Mutations in a minibinder designed against an antibiotic biosynthesis monooxygenase from Paracoccaceae

Target sequence: MIHEVAAIQIKPEAGILFERAFLRAVPLFERAKGCRFIRLERSVEDPLRYLIVIGWDMIEDHVSGFRSSEDYGRWRDLVGDLFAAPPLVDHTEVIVAYSLKDIG

Starting binder sequence: SIAELEAERRAVQAEMRRVERKRQAVRRRFEAVRNSGEGRSEAGKARMAALNRIIVPYAVKNNRLANRDDQLEWQIKQAQ

Predicted complex (target, then binder):
Amino acid sequence: MIHEVAAIQIKPEAGILFERAFLRAVPLFERAKGCRFIRLERSVEDPLRYLIVIGWDMIEDHVSGFRSSEDYGRWRDLVGDLFAAPPLVDHTEVIVAYSLKDIG
Amino acid sequence: SIAELEAERRAVQAEMRRVERKRQAVRRRFEAVRNSGEGRSEAGKARMAALNRIIVPYAVKNNRLANRDDQLEWQIKQAQ
């Protein structure tokens, strides 16, 4: 599994609209081949800057599968006009994960 | 200029198509191993892993080109 990491800057006063649009877009990712999870994070330092993290079975499920699909168009229809700048999209893999909740 | 941005965008899109054709060719080889039953053997698993290592650089390149295409689209929109 690999993580898509998308950095998104949102137009002034559009943060709540983006958060609501993101929720409406969740089903598009739920049905995407190879998509395992999606989450939205908001920057503490800049509340108009967001990070979307999406788990994909393989990088090409995102880049060649979802990005070339009709559902990608629906995603862009929901959110595209809210962007203040083009998204910056990278992929990461988990090297270390450690949960302190299980230490008790 | 807009004309220069549009020319660069056409070049980026052409390269994305070229890279995607190469990725698909390697993906077909991967699927042939998996579907043959050989994919359950150690030799078949090793072959599939090697093909996947070839696929990943193509997907990485296509992601970089897609980011550039999005940037060019935005710049063209701002210039209009």

All structures and binding effects described here are predicted by computation, and none has been measured experimentally.

The first design has alanine in place of Asn67, in the binder's second helix, and comes out behind the starting sequence in the prediction. The asparagine lies against target Val89 and hydrogen-bonds to its backbone. A methyl side chain cannot form that bond, which may be why the mutant has no reliably modelled position on the target.

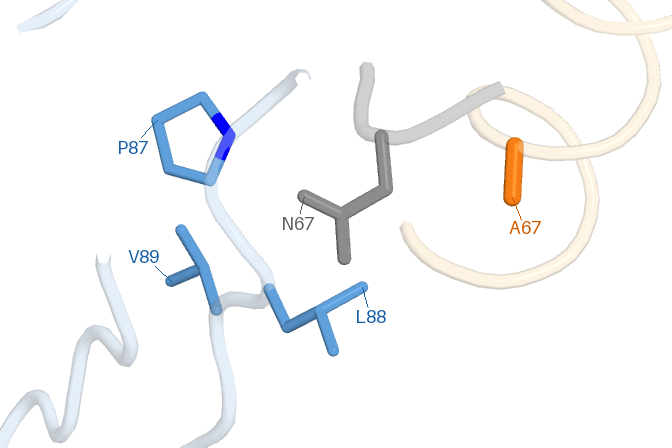
Alanine in place of binder Asn67 near target Pro87, Leu88 and Val89, with the old side chain gray, the new one orange and target residues blue. The close-ups each come from a single predicted structure, whose polar contacts are dashed; only those that persist from model to model count as bonds in the text.

With valine in place of Ile55 and arginine in place of Gln71, both in the second helix, the design falls behind the parent sequence, the best one so far. Ile55 only grazes target Glu60, while Gln71 rests on target Pro86. The mutant complex is too uncertain to show new contacts, and the two mutations cannot be judged separately.

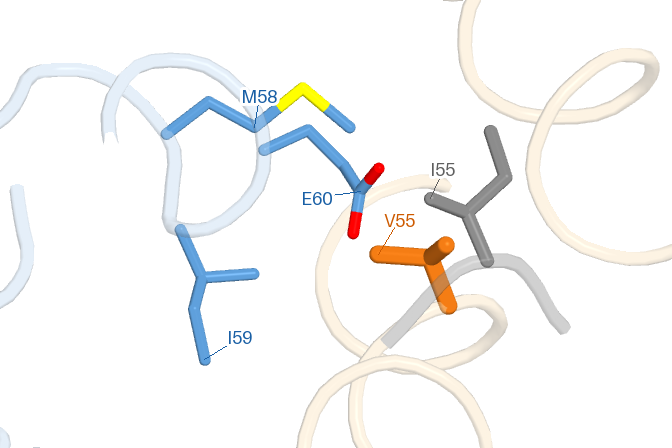
Valine in place of binder Ile55, with target Met58, Ile59 and Glu60.

Lysine in place of Arg23, together with proline in place of Ala59, puts the design behind in the prediction. From the first helix, Arg23 forms a salt bridge with target Glu60 and a hydrogen bond to target Ser64. Ala59, in the second, sits against target Ile59. Lysine keeps the charge and proline can distort a helix, but no dependable arrangement emerges to show which matters.

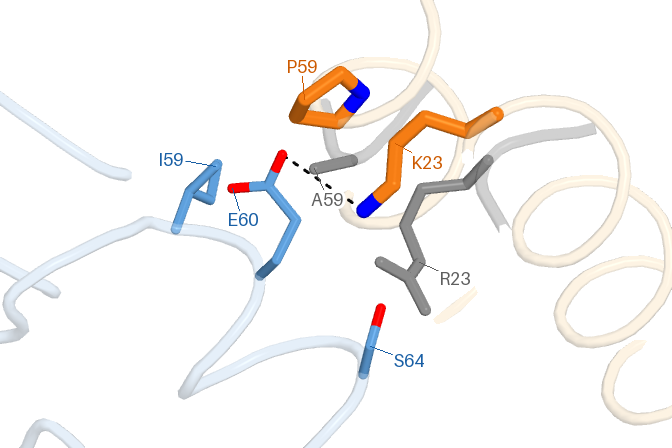
Lysine and proline in place of binder Arg23 and Ala59, with target Ile59, Glu60 and Ser64.

A design with aspartate in place of Glu31 comes out about level with the parent sequence, which is retained. Neither residue makes a persistent target contact from this spot in the first helix, so shortening the side chain while keeping its charge appears to matter little.

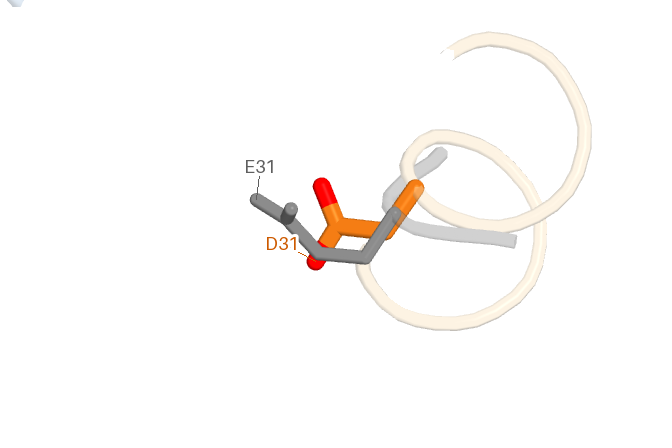
Aspartate in place of binder Glu31, with no target residue near enough to be drawn.

Asparagine in place of Met16 and glycine in place of Ala66 leave the design behind the parent sequence. In the first helix, Met16 brushes target Arg67, a contact asparagine loses. In the second, Ala66 lies against the same arginine, whereas glycine hydrogen-bonds to it through the backbone. Binder Glu20 loses its hydrogen bond to target Ser64, although binder Asp70 gains one to target Tyr72. The lost bond or glycine's tendency to loosen helices may outweigh the gains.

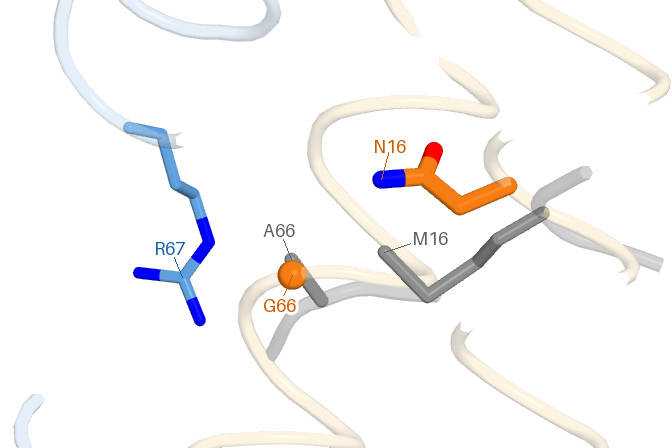
Glycine and asparagine in place of binder Ala66 and Met16, with target Arg67.

The prediction places a design with glutamate in place of Ile55 behind the parent sequence. The isoleucine lightly touches target Glu60, so the mutation would bring two negative charges together. Repulsion is plausible, though the mutant is not placed with enough certainty to confirm it.

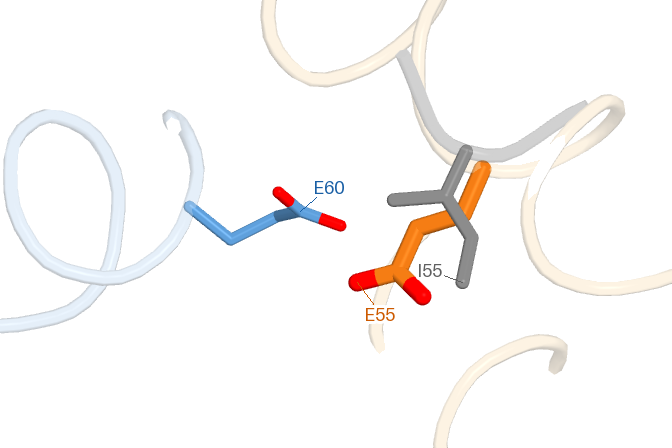
Glutamate in place of binder Ile55, with target Glu60.

With threonine in place of Glu20, the design comes out far behind. The glutamate hydrogen-bonds from the first helix to target Ser64. Threonine is short, uncharged and less suited to helices, and may be a poor partner for the serine. Its own contacts are unknown because the modelled complex is unreliable.

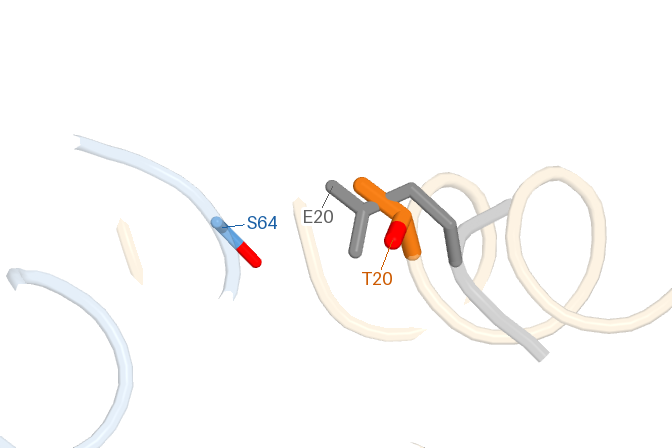
Threonine in place of binder Glu20, with target Ser64.

Aspartate in place of Glu20, combined with phenylalanine in place of Trp74, comes out ahead in the prediction, and this design becomes the parent sequence. Aspartate keeps a carboxylate and the hydrogen bond to target Ser64. Near the end of the second helix, phenylalanine covers the same nonpolar target loop as tryptophan, at Ala84, Ala85 and Pro86. Binder Asp70 also gains a hydrogen bond to target Tyr72. The smaller side chains may fit more neatly, but neither can be credited alone.

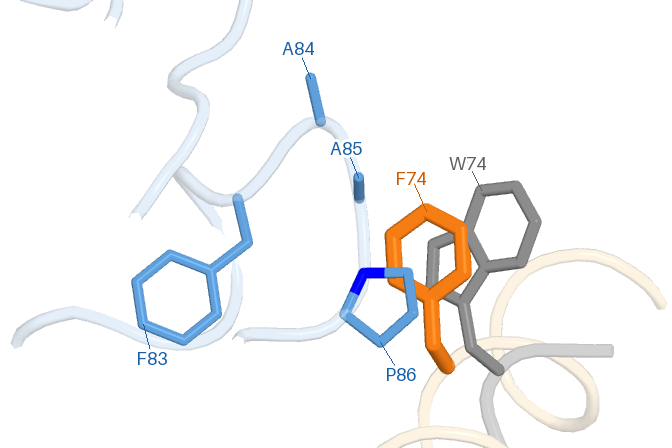
Phenylalanine in place of binder Trp74, with target Phe83, Ala84, Ala85 and Pro86.

A design with serine in place of Arg27 and tryptophan in place of Phe74 lands far behind the new parent sequence. Arg27, in the first helix, lies against target Met58 and forms a salt bridge with target Glu60, while serine scarcely reaches the glutamate. Tryptophan keeps the loop contacts and adds target Phe83. The missing salt bridge is the likelier cause, although the mutations are not separated.

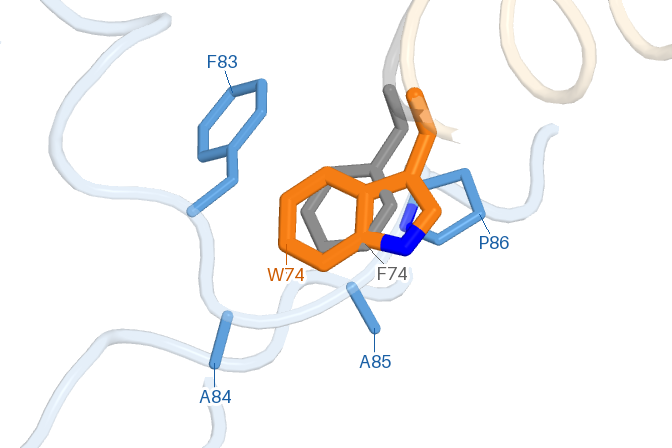
Tryptophan in place of binder Phe74, with target Phe83, Ala84, Ala85 and Pro86.

Tyrosine in place of Ala59 and glutamine in place of Asn67 also put the design far behind. The alanine fits against target Ile59 and Glu60, where a large ring may lack room. The longer glutamine may misalign the hydrogen bond to the backbone of target Val89. Both ideas are tentative, since the prediction settles on no trustworthy complex.

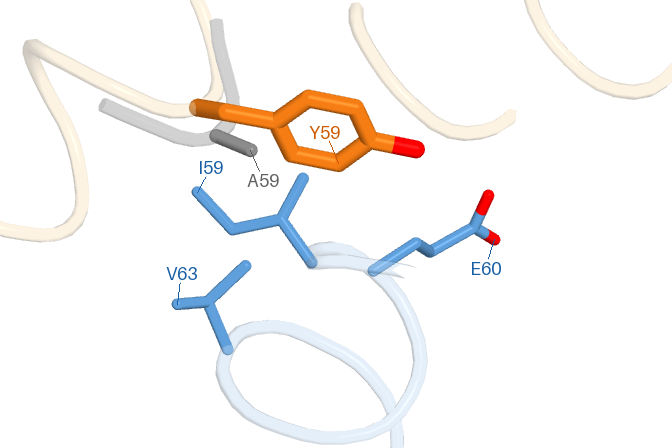
Tyrosine in place of binder Ala59, with target Ile59, Glu60 and Val63.

With proline in place of Arg23, the design comes out ahead and is carried forward. The salt bridge to target Glu60 and hydrogen bond to target Ser64 disappear, and proline only skims the glutamate. Binder Ala66 also leaves target Arg67. In exchange, binder Arg27 lies against Glu60, binder Phe30 meets target Met58, and binder Glu31 forms a salt bridge with target Lys33. Proline may bend or reposition the first helix so that its later turns fit better.

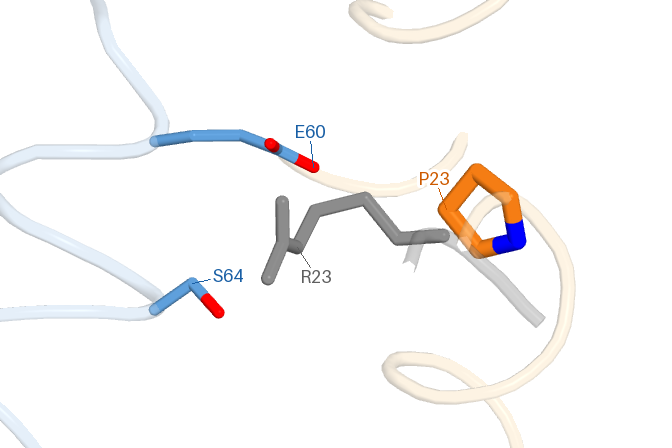
Proline in place of binder Arg23, with target Glu60 and Ser64.

Proline in place of Arg34 and isoleucine in place of Gln71 send the design far behind in the prediction. Proline, late in the first helix, removes a positive charge near target Lys33 and makes no lasting contact. Isoleucine rests on target Pro86 as glutamine does. Binder Arg27 and Phe30 lose their packing against target Glu60 and Met58, suggesting that a displaced first helix costs more than relieving repulsion gains.

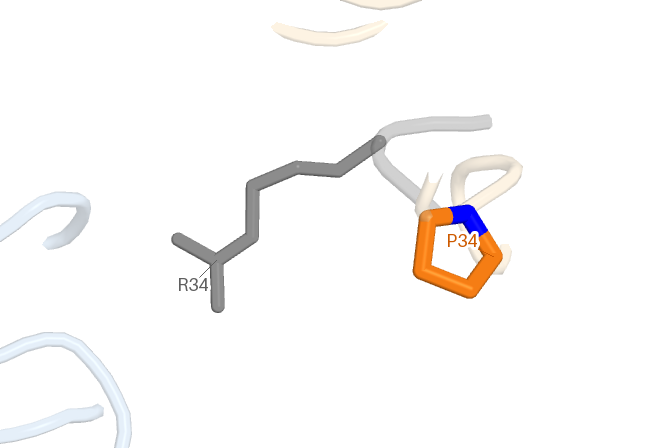
Proline in place of binder Arg34, with the old binder overlaid on the new pose and no target residue near enough to be drawn.

The design with glutamate in place of Asp20 and leucine in place of Arg27 comes out behind. Glutamate touches target Ser64 without the aspartate's hydrogen bond. Leucine lies against target Met58 and Glu60 but cannot form the arginine's salt bridge. New contacts, including a salt bridge from binder Arg34 to target Asp57, apparently fail to offset these polar losses.

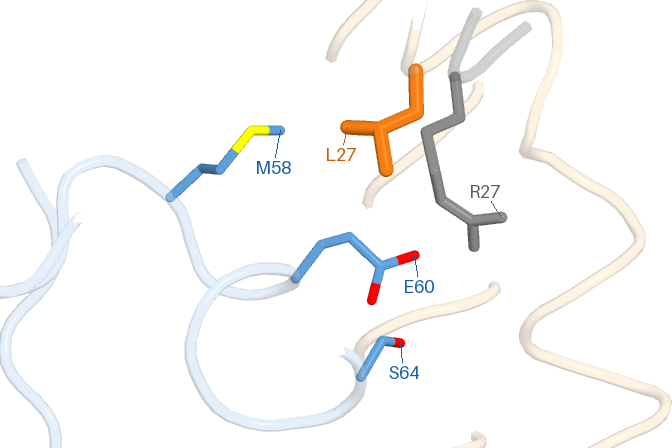
Leucine in place of binder Arg27, with target Met58, Glu60 and Ser64.

With isoleucine in place of Asn62 and glutamine in place of Asp70, both in the second helix, the design trails the parent sequence. Either residue at position 62 meets the target only lightly, around Val63. Asp70, however, forms salt bridges with target Arg67 and Arg76 and a hydrogen bond to target Tyr72. Glutamine retains contact with target Pro87 and hydrogen-bonds to Arg76, but cannot form salt bridges. Binder Asp69 also loses its bridge to Arg67, so this basic patch probably prefers a negative partner.

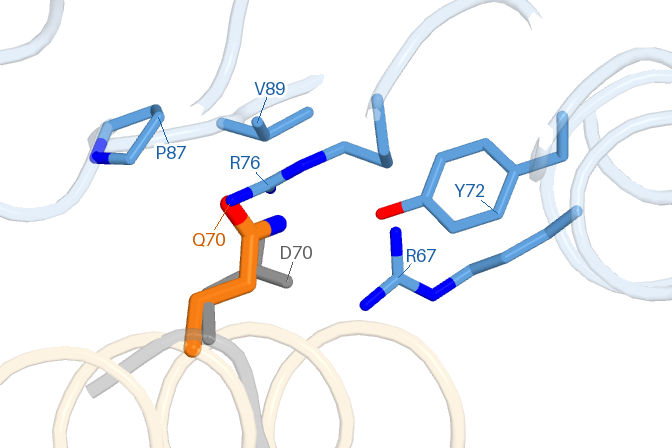
Glutamine in place of binder Asp70, with target Arg67, Tyr72, Arg76, Pro87 and Val89.

Isoleucine in place of Val33 and proline in place of Gly37 bring the design out ahead, making it the parent sequence. Neither position, in the first helix and the following loop respectively, holds a target contact before or after. Binder Arg34 gains a salt bridge with target Asp57. The benefit seems indirect, perhaps from a stiffer loop or better packing within the binder.

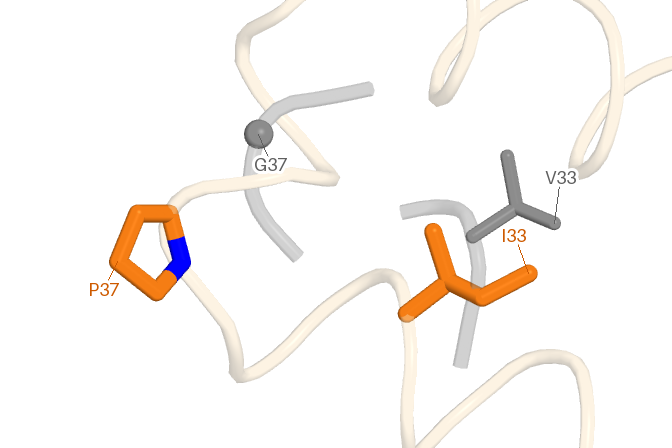
Isoleucine and proline in place of binder Val33 and Gly37, with no target residue near enough to be drawn.

Valine in place of Ile55, now on its own, comes out behind in the prediction. Both side chains lie against target Glu60. With valine, binder Asn62 gains contact with target Val63, but binder Arg27 no longer packs against Glu60. The longer nonpolar side chain may help keep the arginine and glutamate seated together.

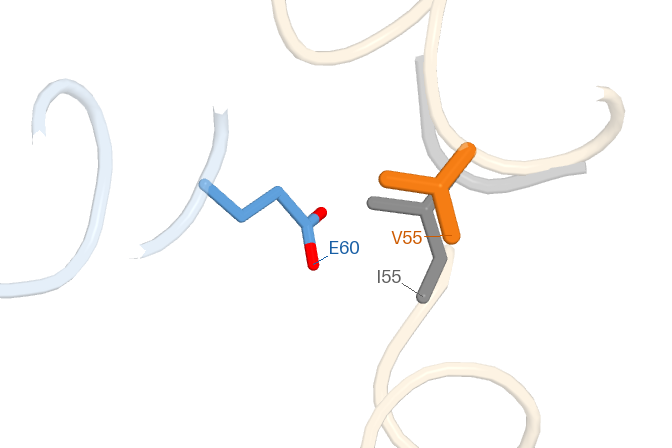
Valine in place of binder Ile55, with target Glu60.

A design with tryptophan in place of Arg27 and methionine in place of Lys77 falls far behind. Tryptophan spreads over target Glu60, Asp61, Ser64 and Gly65 and hydrogen-bonds to Asp61, but the salt bridge to Glu60 is gone. Near the end of the second helix, methionine gives up the lysine's salt bridge to target Asp81 and makes only glancing contact there. Added surface contact seems a poor substitute for these charge pairs.

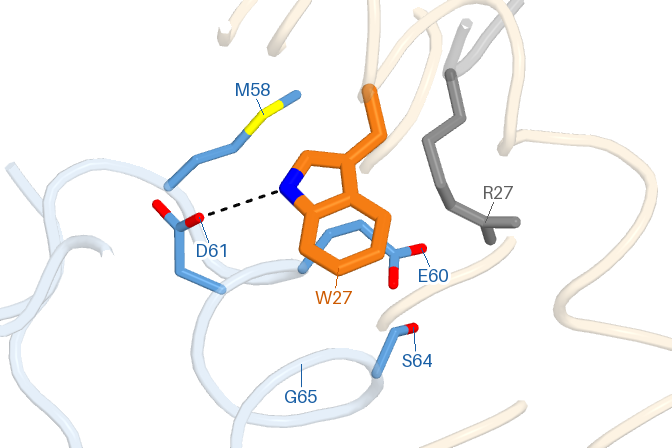
Tryptophan in place of binder Arg27, with target Met58, Glu60, Asp61, Ser64 and Gly65.

Histidine in place of Arg27 and arginine in place of Lys77 leave the design far behind in the prediction. Histidine, shorter and mostly neutral, touches target Met58 and Glu60 without forming a salt bridge. The new arginine keeps the bridge to target Asp81 and adds a hydrogen bond to the backbone of target Arg76. This points toward position 27 as the cause, without isolating it.

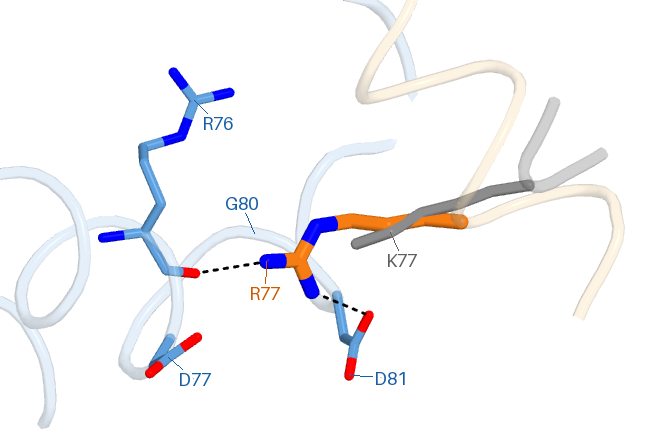
Arginine in place of binder Lys77, with target Arg76, Asp77, Gly80 and Asp81.

The best design overall carries Asp20, Pro23, Ile33, Pro37 and Phe74. It comes out far ahead of the starting sequence, and its interface is predicted with confidence.

Final binder sequence: SIAELEAERRAVQAEMRRVDRKPQAVRRRFEAIRNSPEGRSEAGKARMAALNRIIVPYAVKNNRLANRDDQLEFQIKQAQ

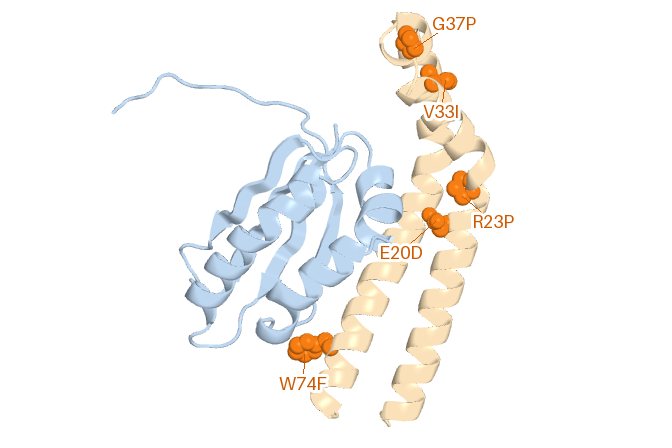
The whole final complex, with the target pale blue, the binder pale orange and side chains that differ from the start shown as orange spheres.

Along the binder's first helix, the predictions favor arginine at position 27 facing target Glu60, and every design that replaces it falls behind, though always with a second mutation. They also favor a carboxylate at position 20 for target Ser64. Binder Phe30 covers target Met58, while binder Glu31 pairs with target Lys33 and binder Arg34 with target Asp57 and Asp61, despite like charges nearby.

Along the second helix, the favored pattern is isoleucine at 55 against target Glu60, a small residue at 59 against target Ile59, and asparagines at 63 and 67 bonding to the backbone of target Val89. Acidic side chains at 69, 70 and 73 meet target Arg67 and Arg76. Binder Gln71 and an aromatic ring at 74 cover the target loop around Pro86, and a positive charge at 77 meets target Asp81.

The predictions weigh against neutralizing the charges at 27 and 70, shrinking Ile55 or making it acidic, and removing the amide at 67. Proline depends on position, being favored at 23 and present at 37 in the best design, while designs with it at 34 or 59 come out behind.